The target is a J domain-containing protein from Mollusca.

Target sequence: MENLYDILGCDQSASHERLKKAYQNLALKYHPDKNTISNTPENHEMFIKINQAWKILSDPTLRSHFDLRWRERGLTQDWPVQDNIDFAEFVPDSIEPEFFSYPCRCGGHYILEPNDLTLHLDIVCCDTCSLCVTVNYPES

Starting binder: SEEEYRLRLMLAQFLVERMVRRQFAKGFSEEEVYRRKEEFIEHFSPEMREELYEFLRRLVEEYLRRQ

Folding the sequences together gives this model.
């Protein structure tokens, strides 16, 4: 799980306005159409990371979820967990192809949304029976 | 600690909201939604259970008003 504040070069206490200014400066620096230094794969990867970090940290609800996940990343939880699933076993959802799903034994599904993936949400509950699984993400 | 309690509560509320929304979208009745959330909520401490049931009640009322 990457610290999104580090990607923007900001403290975790940064105001929205400070995050916005940091994002704008980095976006100009790494933008593929505006990059005058070199247009490398490394710059494209950084541009993607910067935009992902801003997408999360600019939304107060998503920012709160990131801050929660960051603080609890080492805490023990007593969730009703039925299984531990590698993210590689999830497949694109047939109805919403941007989502990823894994079948539950009850006939429902465990569903991960794009923002869940960015946050590395490691617990997800079935949309039908409400039992939960933990999710393993590959190291990046 | 109080901070750890509030963090766990916020995550539990997030999961409850997502489950409730998706279960109503699948056509579950109010009673079915409550029953399935009871199995989830009962894993928590008495104080957290009370807060989660109040949160669930508000979610269900708001969703039904939109019908």

All structures and binding effects described here are computed predictions, not experimental measurements.

## Leu15Tyr

Leu15, in the binder's first helix, rests against the target's Trp79 and Cys125. Does Leu15Tyr improve recognition of the target?

No, predicted recognition worsens, and the starting design remains the running best. Tyrosine keeps both partners, reaches target Leu121 and Ile123, and hydrogen-bonds to the Ile123 backbone. Extra contacts need not mean a better fit: this greasy patch may accommodate leucine more easily than a bulky ring with a polar tip.

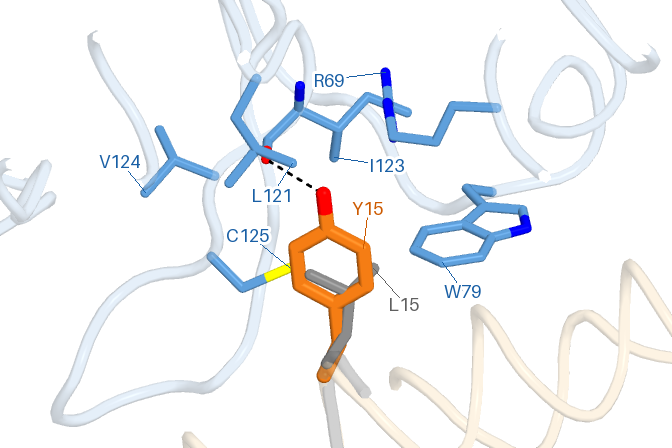
Leu15Tyr near target Trp79, Leu121, Ile123 and Cys125, with the old side chain gray, the new one orange and target residues blue. Each close-up shows one of several predicted models, with close polar atoms joined by dashes; some don't hold up in repeat predictions, and the text doesn't count them.

## Lys37Ala and His43Gln

In the binder's second helix, Lys37 hydrogen-bonds to target Ser130, and His43 touches target Pro80. Are Lys37Ala and His43Gln together likely to hurt the interaction?

Yes, the model suggests they do, so the pair is dropped. Gln43 still meets Pro80, but Ala37 has no lasting contact, and binder Gln23 loses its bond to the target's Thr128 backbone. Weaker hydrogen bonding around that loop may be responsible, though neither change can be blamed individually.

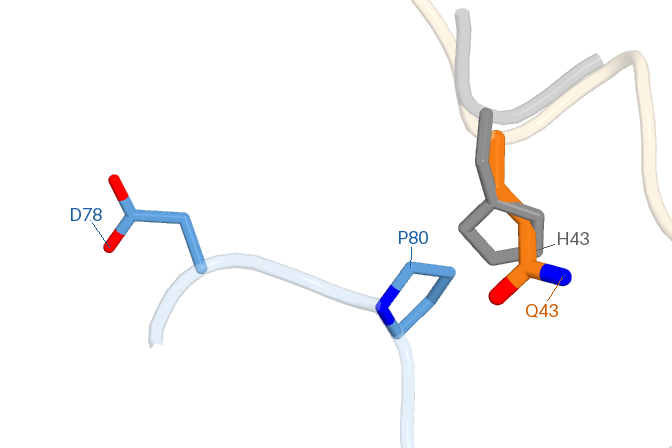
His43Gln beside target Asp78 and Pro80.

## Ala25Arg

Binder Ala25, late in the first helix, makes no stable contact with the target. Should Ala25Arg go into an affinity-maturation round?

It is optional, since predicted binding is about the same, and the running best keeps alanine. Arginine finds no partner either, so its charge presumably has little to act on.

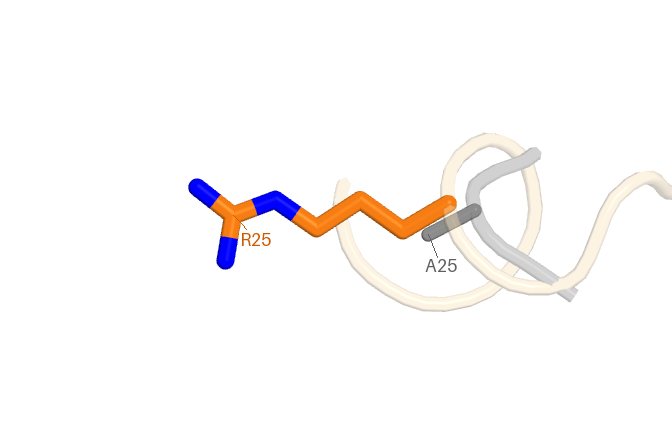
Ala25Arg, with no target residue near enough to draw.

## Glu3Gln and Phe28Gln

Binder Glu3 forms a salt bridge with target Arg71, while Phe28, in the loop between the binder's helices, leans on target Thr128. Would Glu3Gln with Phe28Gln tighten or loosen the grip?

The prediction is a looser grip, and neither is kept. Neutral Gln3 gives up the salt bridge, and Gln28 only grazes Thr128. Binder Phe14, Leu15 and Gln23 also lose contacts. The lost charge, the lost aromatic surface or both could explain the decline.

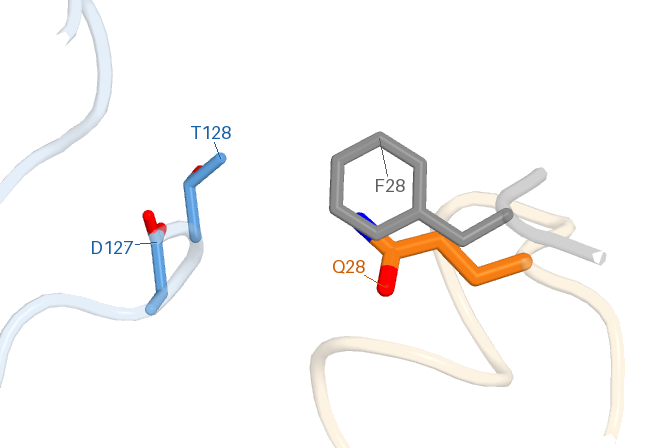
Phe28Gln beside target Asp127 and Thr128.

## Arg18Ser

From the middle of the first helix, binder Arg18 makes salt bridges with target Glu113 and Asp116. Where does Arg18Ser stand relative to the running best?

It falls behind in predicted binding and is set aside. Serine holds no target residue, and the distant bridge from binder Glu3 to target Arg71 also disappears. This acidic patch probably calls for a long, positively charged side chain.

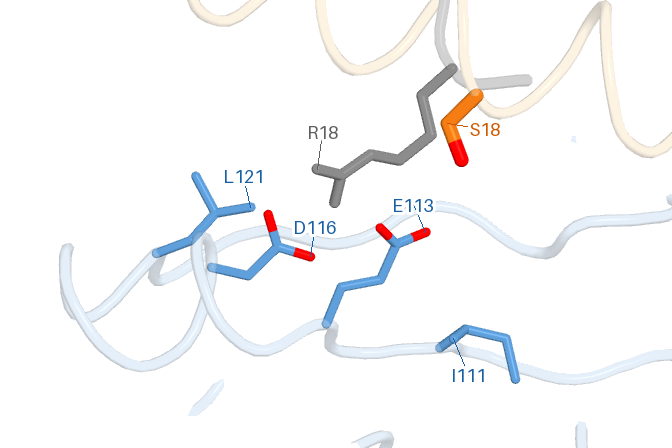
Arg18Ser near target Glu113 and Asp116.

## Phe14Tyr

Binder Phe14, in the first helix, lies against target His65. Does Phe14Tyr improve recognition?

No, modelled recognition is essentially unchanged, so phenylalanine stays. Tyrosine trades His65 for target Leu121 and Asp116, hydrogen-bonding to the latter, while binder Gln23 loses its bond to target Ser130. The gains and losses may simply cancel.

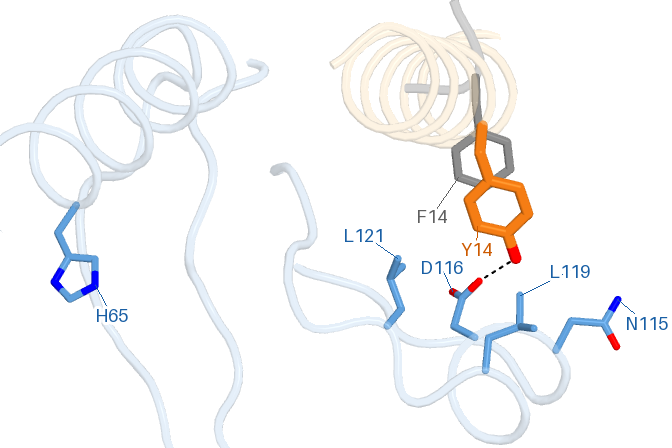
Phe14Tyr among target His65, Asp116 and Leu121.

## Ala12Val

Ala12 of the binder's first helix sits against target Trp79. Is Ala12Val likely to hurt the interaction?

Yes, it is predicted to, and alanine is retained. Valine still touches Trp79, but binder Phe40 loses that ring and binder Leu15 loses target Cys125. The branched side chain probably crowds a snug spot and displaces its neighbours.

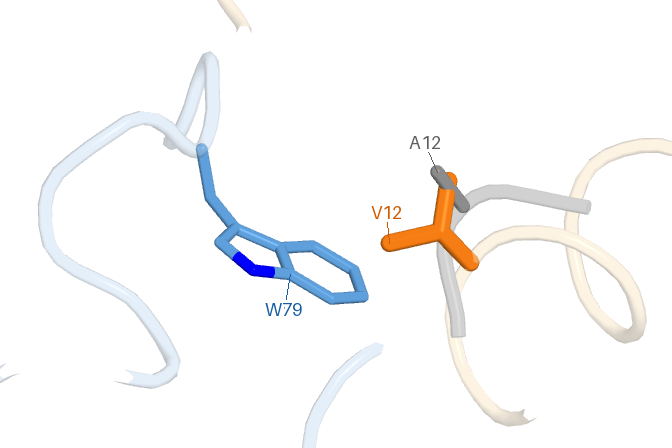
Ala12Val against target Trp79.

## Leu7Ala and Leu11Phe

One helical turn apart, binder Leu7 contacts target Leu68 and Arg71, and binder Leu11 contacts target Leu68 and Trp79. Should Leu7Ala with Leu11Phe go forward into maturation?

Yes, the pair boosts predicted binding and becomes the running best. Ala7 retains only Arg71, while Phe11 spreads across target Arg69, Glu72, Trp79, Leu121 and Ile123. The gain comes despite lost salt bridges from binder Glu3 to target Arg71 and binder Arg18 to target Glu113. The ring plausibly fills a hollow while alanine makes room, but their contributions cannot be separated.

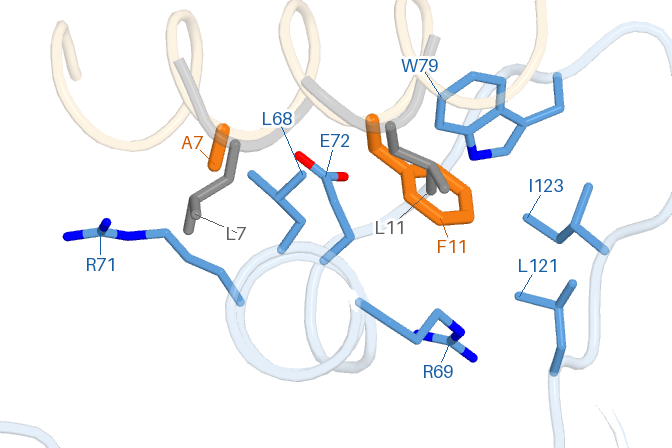
Leu7Ala and Leu11Phe among target Leu68, Arg71, Trp79, Leu121 and Ile123.

## Glu4Ala

Near the binder's amino terminus, Glu4 touches target Leu75. Would Glu4Ala tighten or loosen the grip?

Neither, according to the model, so Glu4 stays in the running best. Alanine also touches Leu75, suggesting that this contact needs only the base of the side chain.

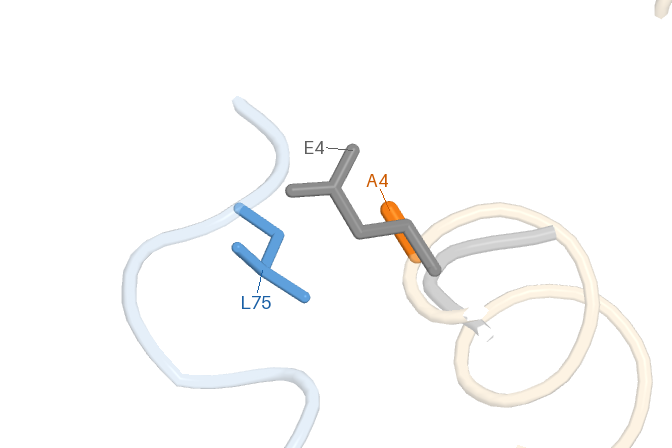
Glu4Ala beside target Leu75.

## Lys26Glu

At the end of the first helix, binder Lys26 lies along target Asp127 and forms a salt bridge with it. Where does Lys26Glu stand against the running best?

Its predicted binding is far behind, and it is discarded. The model cannot place this candidate reliably on the target, so its contacts are unknown. The likely cause is that charge reversal turns attraction to Asp127 into repulsion.

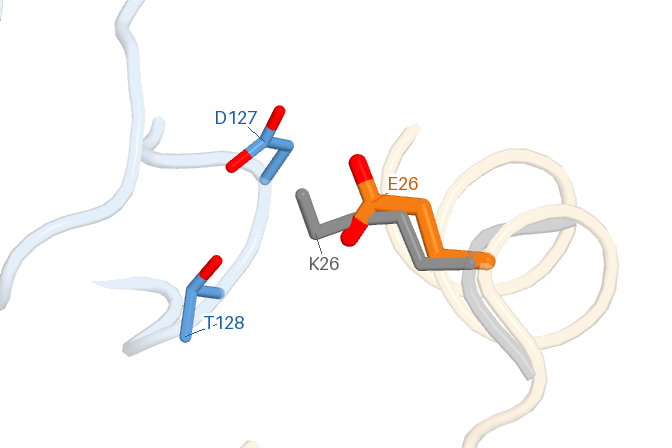
Lys26Glu laid onto the earlier design's pose, near target Asp127 and Thr128.

## His43Gln

In the running best, binder His43 touches target Asp78, Trp79 and Pro80 and hydrogen-bonds to the Asp78 backbone. Does His43Gln alone improve recognition?

Yes, predicted recognition improves, giving a new running best. Glutamine keeps only Pro80, so its own contacts do not explain the gain. Binder Phe11 and Phe14 now reach target Leu68, hinting that the first helix settles differently. This casts suspicion on Lys37Ala in the earlier pairing, although the surrounding sequence has changed since then.

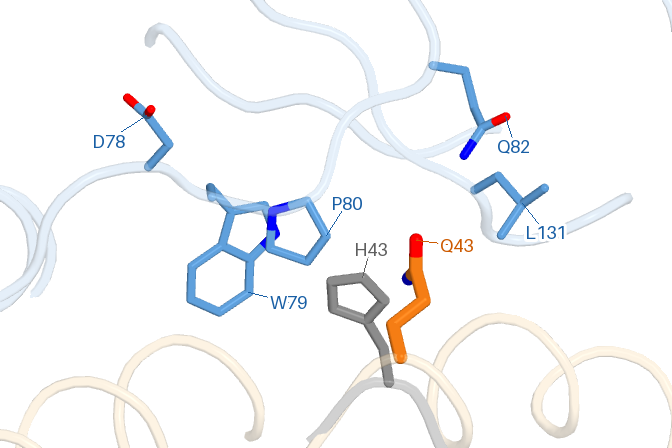
His43Gln near target Asp78, Trp79 and Pro80.

## Glu3Tyr and Ala7Met

Binder Glu3 now rests on target Leu75, and binder Ala7 on target Arg71 and Glu72. Are Glu3Tyr and Ala7Met together likely to hurt the interaction?

Yes, the computed interaction weakens, and both are left behind. Despite their size, Tyr3 only brushes Arg71 and Leu75, and Met7 only skims those residues and Glu72. Added bulk may keep this end of the helix from lying close, though either change could be responsible.

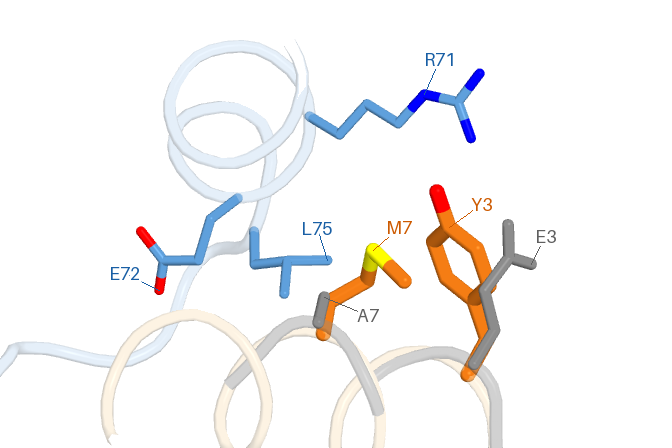
Glu3Tyr and Ala7Met facing target Arg71, Glu72 and Leu75.

## Glu4Ala with Gln43 in place

Binder Glu4 still contacts target Leu75 in the running best, which now carries Gln43. Should Glu4Ala go into maturation on this background?

Yes, this time it raises predicted binding and joins the running best. Alanine preserves the Leu75 contact, and binder Phe40 gains one with target Trp79. A small, helix-favoring residue suits a leucine neighbour, but that was equally true when the change was neutral. The benefit seems to depend on context, in a way the local contacts leave unexplained.

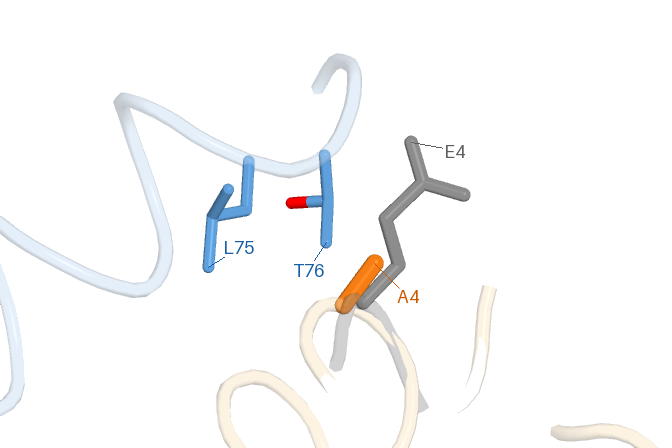
Glu4Ala near target Leu75 and Thr76.

## Gln23Asn

Binder Gln23, in the first helix, lies against target Asp127 and hydrogen-bonds to Ser130 and to the backbone at Asp127 and Thr128. Would Gln23Asn tighten or loosen the grip?

It is expected to loosen it, so glutamine stays. Asparagine keeps only the bond to the Asp127 backbone, although binder Lys37 picks up target Ser130. The same amide on a shorter stalk apparently cannot span the loop.

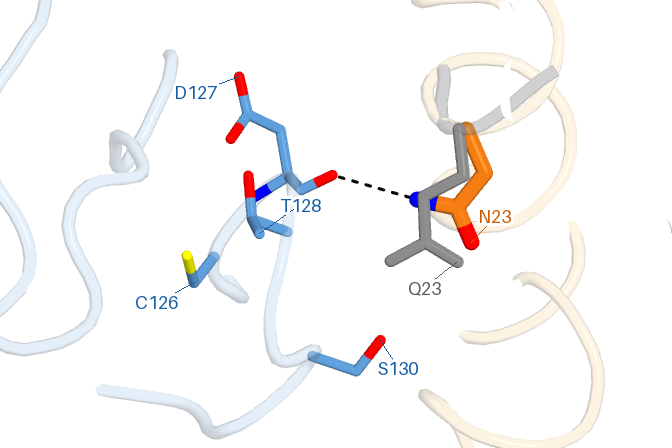
Gln23Asn beside target Asp127, Thr128 and Ser130.

## Met19Tyr

One turn earlier, binder Met19 nestles against target Cys125 and Ser130. Where does Met19Tyr stand relative to the running best?

It trails far behind in predicted binding and is rejected. Tyrosine touches Cys125 and hydrogen-bonds to its backbone, but loses Ser130, while binder Gln23 loses most of its hold on the target loop. The rigid ring probably pushes that loop away where flexible methionine conforms to it.

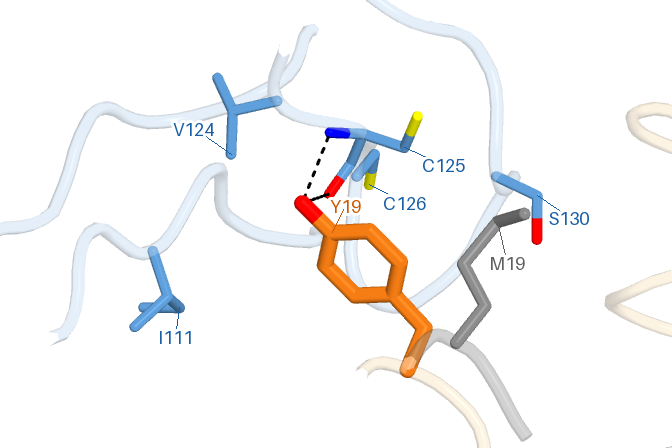
Met19Tyr near target Cys125, Cys126 and Ser130.

## Phe40Ile

From the second helix, binder Phe40 contacts target Trp79 and Cys132. Does Phe40Ile improve recognition?

No, predicted recognition worsens sharply, and phenylalanine stays. No trustworthy bound arrangement emerges to inspect. Isoleucine is also hydrophobic, so the ring's reach and flat shape are probably what matter.

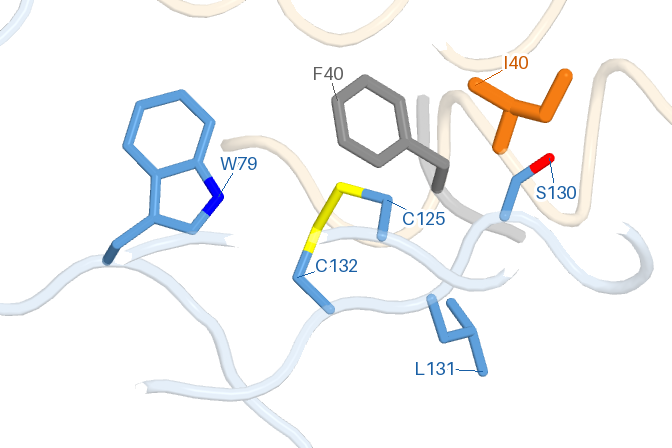
Phe40Ile laid onto the earlier design's pose, near target Trp79 and Cys132.

## What the target favors

The best design carries Glu4Ala, Leu7Ala, Leu11Phe and His43Gln, and is predicted to bind far better than the starting binder.

Final binder: SEEAYRARLMFAQFLVERMVRRQFAKGFSEEEVYRRKEEFIEQFSPEMREELYEFLRRLVEEYLRRQ

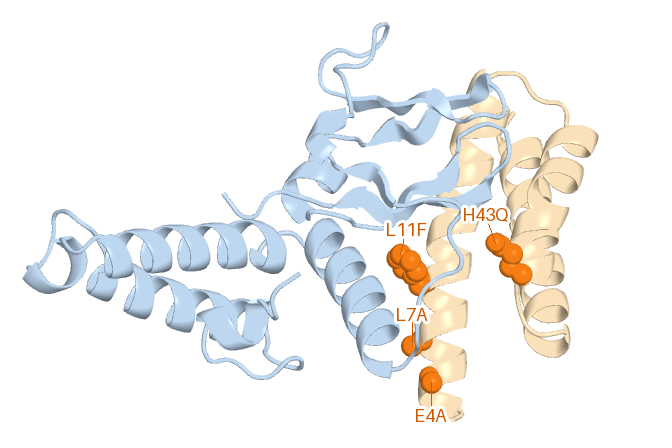
The whole final complex, with the target pale blue, the binder pale orange and side chains that differ from the start as orange spheres.

The predictions favor a closely fitted hydrophobic center around the target's Trp79, Leu68, Ile123 and Cys125. On the binder, that means phenylalanine at 40, leucine at 15, flexible methionine at 19 and small alanine at 12. Phe11 is favored together with Ala7, and position 14 accepts phenylalanine or tyrosine. At the edges, Gln43 and Ala4 help in the backgrounds where they were kept.

They also favor long, positive binder side chains facing the target's acids, with Arg18 at Asp116 and Lys26 at Asp127, and full-length Gln23 to bond with the target loop from Asp127 to Ser130. Binder Arg8, Arg21 and Arg22 also form salt bridges in the final model, but were never varied.

The predictions argue most strongly against a negative charge at binder position 26, tyrosine at 19 and isoleucine at 40. They also disfavor shortening 18 or 23, enlarging 12 or 15, and adding bulk at 3 and 7 together.